Scientist: The target is the sulfurtransferase TusA from Alphaproteobacteria: MQKQLFDFTGLKCPLPVLKARRALKSMAIGQLAEITADDPAAPIDFQHFCETSGHMLEQQSEQDGLFTFLIRKSNE

The starting binder is this nanobody: QVQLVESGGGLVQAGGSLRLSCAASRSVFNIHLMGWYRQAPGKQRELVADITTDGITEYADSVKGRFTIARDNAKNTAYLQMNSLKPEDTAVYYCNAEIGGYIYEDLWGQGTQVTVSS

Co-folded model of the target and the binder:
Amino acid sequence: MQKQLFDFTGLKCPLPVLKARRALKSMAIGQLAEITADDPAAPIDFQHFCETSGHMLEQQSEQDGLFTFLIRKSNE
Amino acid sequence: QVQLVESGGGLVQAGGSLRLSCAASRSVFNIHLMGWYRQAPGKQRELVADITTDGITEYADSVKGRFTIARDNAKNTAYLQMNSLKPEDTAVYYCNAEIGGYIYEDLWGQGTQVTVSS
């Protein structure tokens, strides 16, 4: 099962979430997106986005200011 | 209510150019992204290009180097300059804007046909 990779580093709130929202609309239910971002607000923004959209935030991590989110397309 | 209005589509020979415009019907605060998608018959709608208020752009690989997106924030208008057009670029082109804060929404245009003949 392949993940789709999205690099949203260099973008500031709300853009990483907006581009993730666009990316997930084109994905089939059950597919996994790996999203990277370096905006310090990204962890809070992506938690809120997944809660309000219904997509599953399966993992998140941080290394040296780079955040990674694993989001499973869970509806639509 | 706010609507997006596209213009500039049409028929052009391969190698030619077209410039698409997209304007909001009235001033809208919080337009974070503007851009174009395209949809050819029997295919899914795909992102062609988008641009942030700060001028950060993204392009589909198939159009890089040929298409240029620009934005006039004062007019809430985006432009797509399409050069070196190919028959594969034939599609309906839809303008899109993402707006909002707590809950995000899409605005869509009605679409404009671009046809590139060989």
């Amino acid at each position: 099962m392949q993940k789709q990779l999205f690099d949203f580093t260099g973008l500031k709130c709300p853009l990483p979430v907006l581009k993730a929202r666009r990316a997930l609309k084109s994905m089939a239910i059950g597919q996994l997106a790996e999203i990277t971002a370096d905006d310090p607000a990204a962890p809070i923004d992506f938690q809120h986005f997944c809660e309000t959209s219904g997509h599953m935030l399966e993992q998140q991590s941080e290394q040296d200011g780079l955040f990674t989110f694993l989001i499973r397309k869970s509806n639509e | 209510q706010v609507q997006l209005v596209e213009s500039g589509g049409g028929l052009v020979q391969a190698g030619g150019s077209l410039r698409l415009s997209c304007a909001a019907s009235r001033s809208v605060f919080n337009i974070h992204l503007m851009g174009w998608y395209r949809q050819a018959p029997g295919k899914q709608r795909e992102l062609v290009a988008d641009i942030t208020t700060d001028g950060i752009t993204e392009y589909a690989d198939s159009v890089k180097g040929r298409f240029t997106i620009a934005r006039d924030n004062a007019k809430n208008t985006a432009y797509l300059q399409m050069n070196s057009l190919k028959p594969e670029d034939t599609a309906v082109y839809y303008c899109n804007a993402e707006i909002g804060g707590y809950i995000y929404e899409d605005l869509w245009g009605q679409g404009t046909q671009v046809t590139v003949s060989s």

How does it sit?

Colleague: It has no dependable placement on the target. All structures and binding changes here are computed, not measured. Residues are numbered sequentially, not by an antibody scheme.

Scientist: What does L33D + N96W do, in the binder's CDR1 and CDR3?

Colleague: It gives a predicted loss. It adds an acid and a bulky ring, but neither design settles into place, so contacts can't explain the result. The start remains the parent, the best design so far.

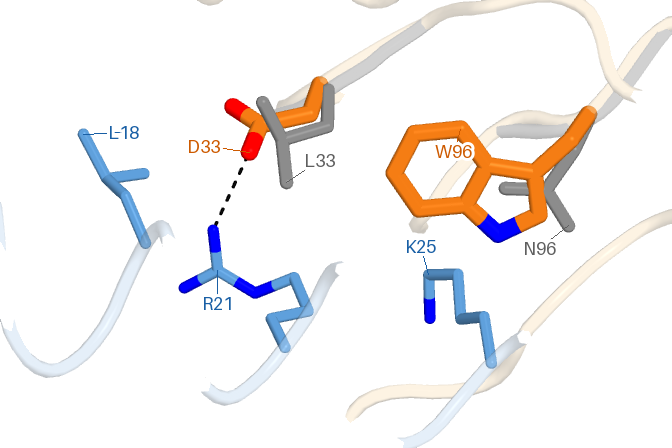
L33D + N96W near target Leu18, Arg21 and Lys25, with the old binder laid onto the new pose, old side chains gray, new ones orange and target residues blue. Only one of the repeated predictions is pictured each time, with dashes for its possible hydrogen bonds; the text follows the consensus of the predictions, so the two can differ.

Scientist: And E98L, in CDR3?

Colleague: Predicted binding is essentially unchanged. Leu98 finds a hydrophobic partner in target Leu18, but the parent stays.

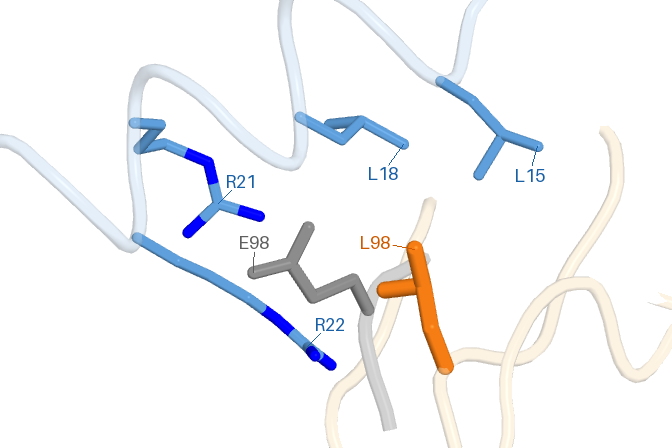
E98L with target Leu15, Leu18, Arg21 and Arg22.

Scientist: How about H32V + Y102L, in CDR1 and CDR3?

Colleague: That is a predicted loss, so it is dropped. Both rings become aliphatic side chains, and with no reliable pose, neither can be singled out.

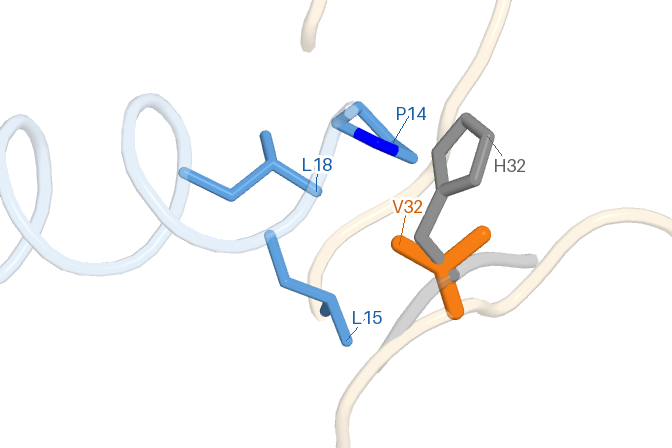
H32V with target Pro14, Leu15 and Leu18.

Scientist: What about D50S + N96G, in CDR2 and CDR3?

Colleague: A predicted loss follows, and the parent stands. The candidate sheds a charge and an amide, but its placement is too uncertain to say which matters.

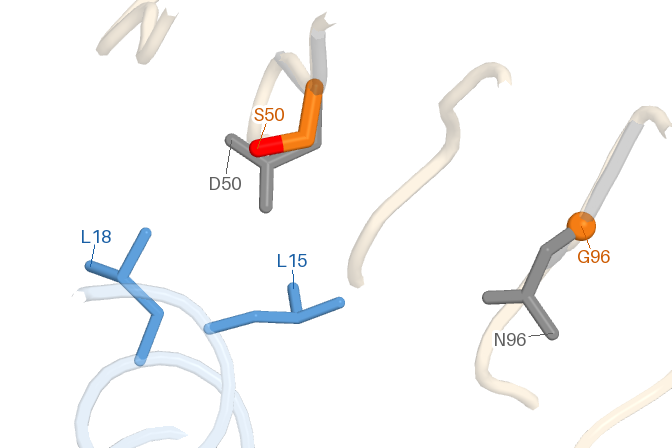
D50S + N96G near target Leu15 and Leu18, with the old binder laid onto the new pose.

Scientist: And E98L + Y104L, both in CDR3?

Colleague: The prediction stays about level. The extra leucines bring no trustworthy pose, and neither is kept.

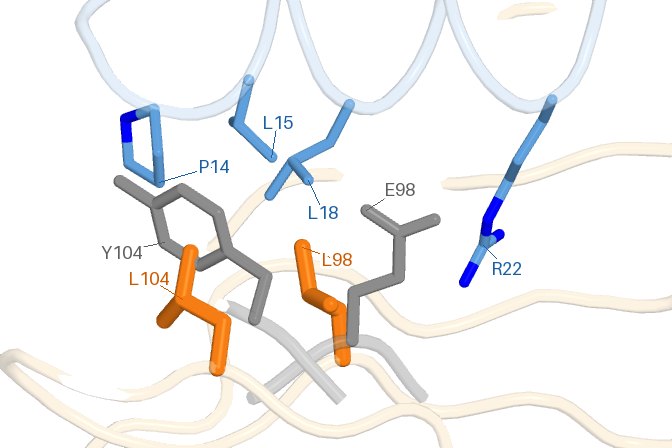
E98L + Y104L near target Pro14, Leu15, Leu18 and Arg22, with the old binder laid onto the new pose.

Scientist: What does D50N do alone?

Colleague: It brings a predicted loss and is set aside. Asparagine keeps the size of aspartate without its charge, so the charge may matter, though no dependable contact shows why.

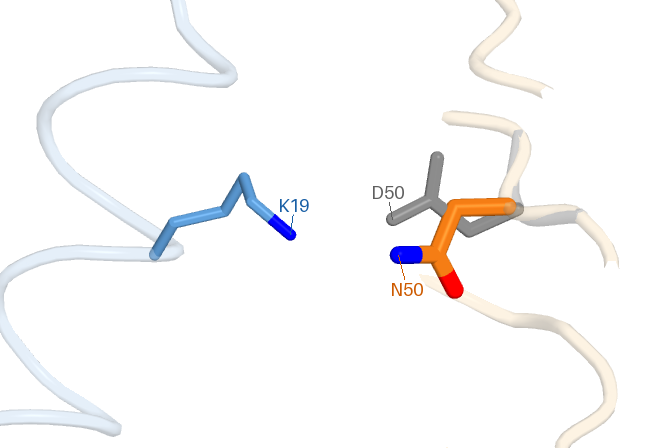
D50N with target Lys19.

Scientist: How does T52S + D106E fare, in CDR2 and CDR3?

Colleague: It earns a predicted gain and becomes the parent. The binder now has a credible pose, with Ser52 against target Leu15 and Glu106 forming a salt bridge with target Lys25, both helix residues. This candidate alone can't divide the credit.

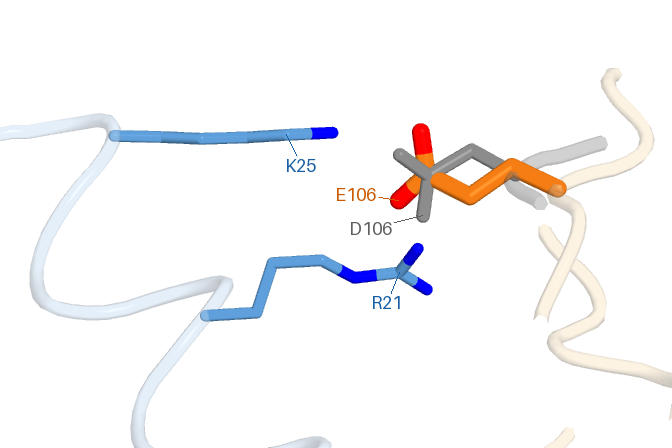
D106E with target Arg21 and Lys25.

Scientist: What about Y104K on that parent?

Colleague: The result is a predicted loss, so Tyr104 stays. Its ring rests on target Pro14 and Leu18, whereas with lysine the pose becomes uncertain. A flexible, charged chain probably covers that nonpolar patch poorly.

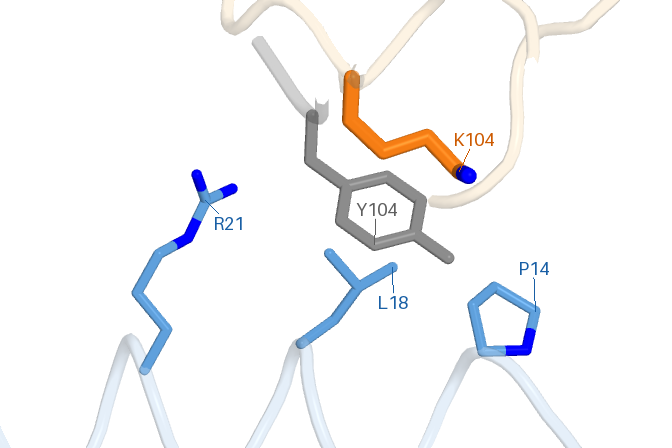
Y104K laid onto the parent's pose, with target Pro14, Leu18 and Arg21.

Scientist: And E106D, restoring the original residue?

Colleague: That yields a predicted gain and is carried forward. Glu106 pairs with target Lys25, while the shorter Asp106 pairs with Arg21 too, suggesting a better fit between them. Binder Ile56 also meets target Leu15, and binder Glu98 trades its contact with Leu18 for a salt bridge with Arg22. Only T52S now separates the parent from the start, so the serine accounts for the improvement over it.

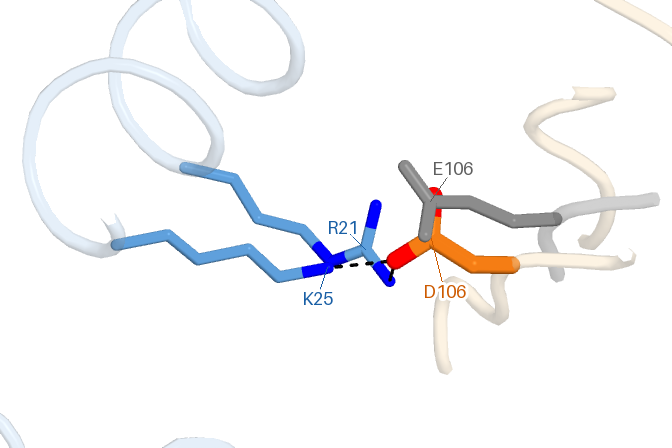
E106D with target Arg21 and Lys25.

Scientist: What happens with E98L + Y104F?

Colleague: There is a large predicted loss, and both are discarded. Leu98 touches target Leu18 but gives up Glu98's salt bridges with Arg21 and Arg22. Phe104 keeps the tyrosine's contacts with target Val17, Leu18 and Arg21 but misses Pro14, and binder Leu47 leaves Arg22. Either replacement could be responsible.

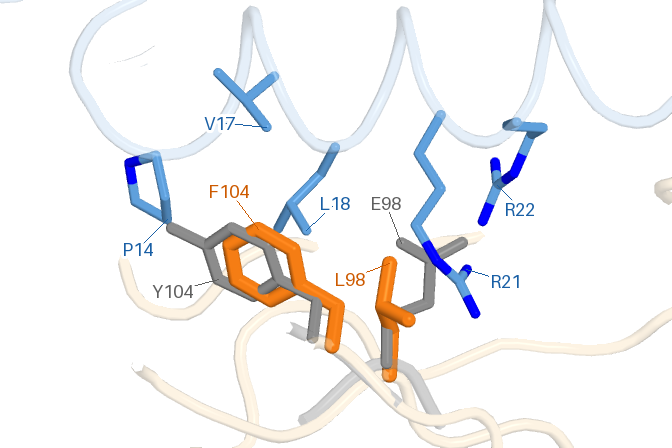
E98L + Y104F with target Pro14, Val17, Leu18, Arg21 and Arg22.

Scientist: How does D50N do on this parent?

Colleague: It causes a large predicted loss, so Asp50 stays. The acid forms salt bridges with target Lys19 and Arg22, which a neutral amide cannot do, and the pose becomes unreliable. Those basic residues appear to need a negative partner here.

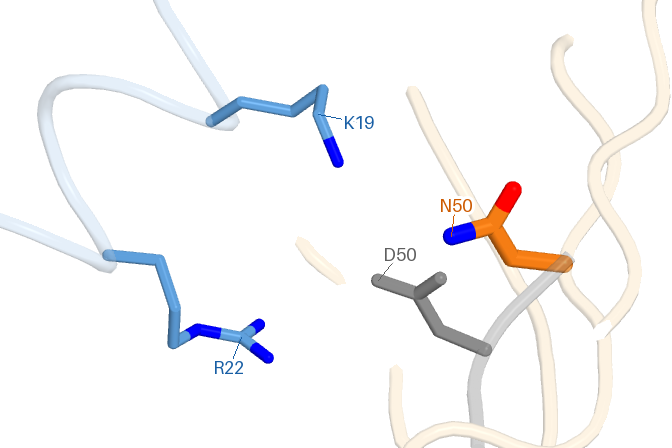
D50N with target Lys19 and Arg22.

Scientist: And Y104Q?

Colleague: The predicted loss is large, and the parent holds. Tyr104 spreads across target Pro14, Val17, Leu18 and Arg21, while the glutamine candidate has no secure placement. As with lysine, a slender polar chain seems a poor substitute for the broad ring.

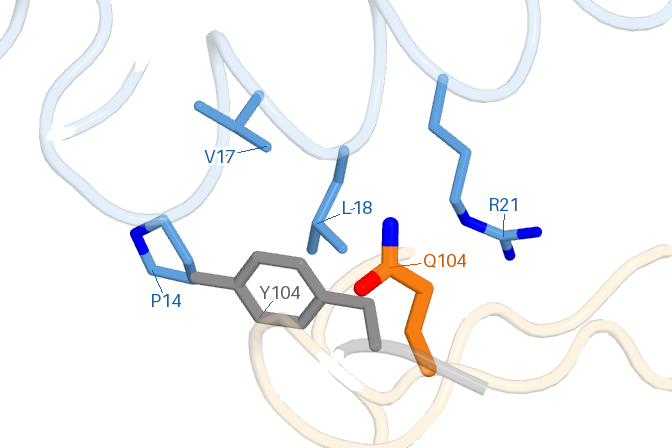
Y104Q with target Pro14, Val17, Leu18 and Arg21.

Scientist: What about E98I?

Colleague: A predicted gain makes this the new parent. Ile98 gives up the salt bridges with target Arg21 and Arg22 and lies against Leu18. Nonpolar packing may be worth more here, since other binder acids already serve those arginines. Leucine also reaches Leu18 without a predicted gain, but in different backgrounds, so isoleucine's shape is only a possible explanation.

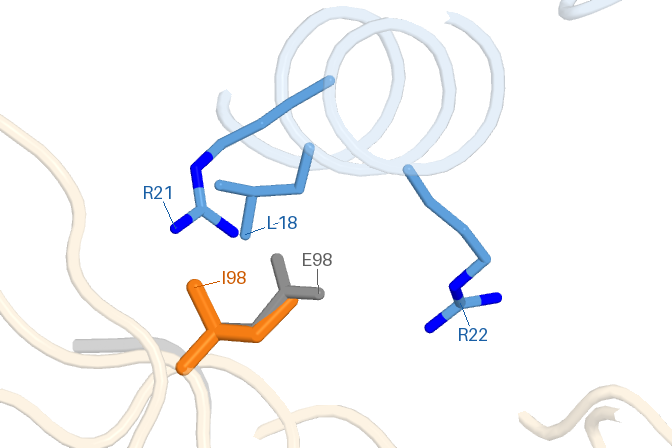
E98I with target Leu18, Arg21 and Arg22.

Scientist: And S52T, back to threonine?

Colleague: It produces a large predicted loss, so the serine is retained. Both residues touch target Leu15, but with threonine, binder Leu33 and Ile56 lose their contacts with it. The extra methyl group may keep these neighbours from closing around that leucine.

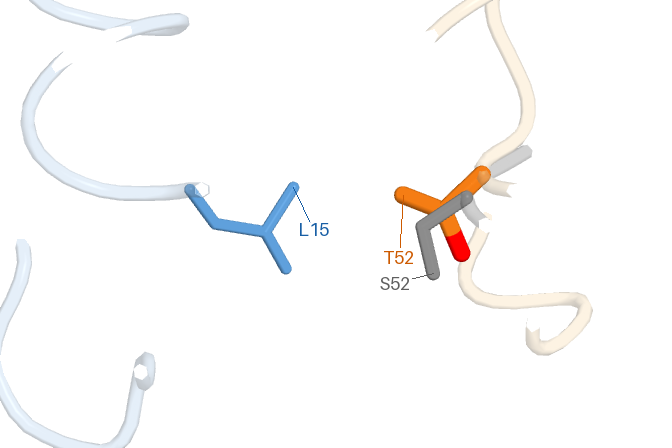
S52T with target Leu15.

Scientist: What does D106Q do?

Colleague: This replacement means a large predicted loss and is rejected. Neutral glutamine can't reproduce Asp106's salt bridges with target Arg21 and Lys25, and the pose is no longer dependable. Together with the glutamate result, that suggests both charge and a short reach matter.

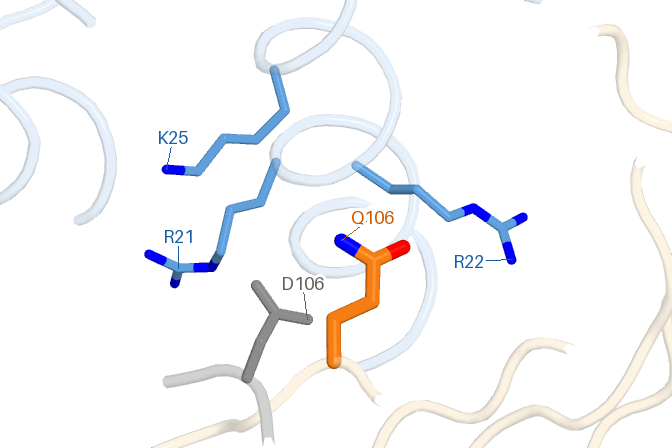
D106Q with target Arg21, Arg22 and Lys25.

Scientist: How about M34W + D50E, in CDR1 and CDR2?

Colleague: The pair delivers a predicted gain and is kept. Met34 has no consistent target contact, whereas Trp34 makes a backbone hydrogen bond with target Arg22. Glu50 preserves the salt bridges with Lys19 and Arg22.

Elsewhere, binder Leu33 leaves target Leu15 and gains Arg22, binder Asn96 hydrogen-bonds to Arg22, and binder Ile56 reaches target Leu11. Binder Leu47 and Glu58 lose their contacts with Arg22. The rearrangement around that arginine may be what helps, but neither replacement can be credited alone.

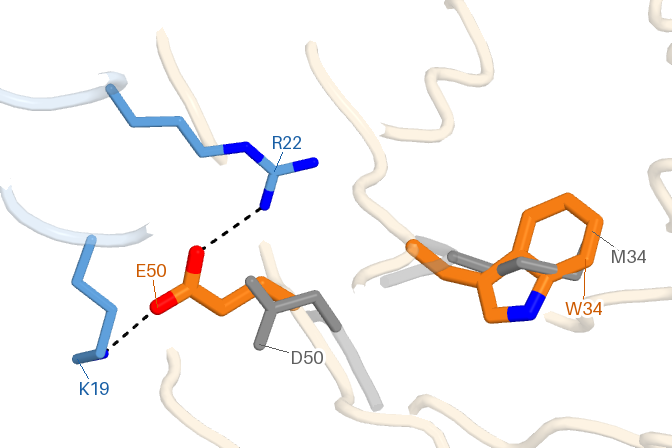
M34W + D50E with target Lys19 and Arg22.

Scientist: Which design is best overall?

Colleague: That last candidate, which is the start with M34W + D50E + T52S + E98I. It shows a large predicted gain over the start, though confidence in its interface is only moderate.

Its sequence is: QVQLVESGGGLVQAGGSLRLSCAASRSVFNIHLWGWYRQAPGKQRELVAEISTDGITEYADSVKGRFTIARDNAKNTAYLQMNSLKPEDTAVYYCNAIIGGYIYEDLWGQGTQVTVSS

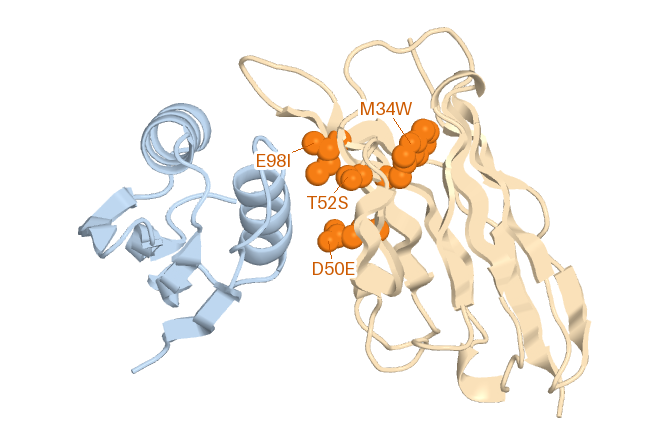
The whole final complex, with the target pale blue, the binder pale orange and side chains that differ from the start as orange spheres.

Scientist: So what does this target want from a binder?

Colleague: The predictions favor nonpolar cover for a hydrophobic patch, with acids for the basic residues beside it. Binder His32, Leu33, Ile98 and Tyr104 gather around target Leu18, while a small Ser52 and Ile56 meet target Leu15. Binder Tyr102 adds contact with target His48.

For the charges, they favor an acid at binder position 50, facing target Lys19 and Arg22, and the short Asp106, facing Arg21 and Lys25. Binder Glu58 also pairs with Lys19, and Trp34, Tyr37 and Asn96 hydrogen-bond with Arg22.

They argue against neutral amides at binder positions 50 and 106, threonine at 52, and lysine or glutamine in place of Tyr104. Not every salt bridge needs keeping, though: at position 98, they favor isoleucine over the acid.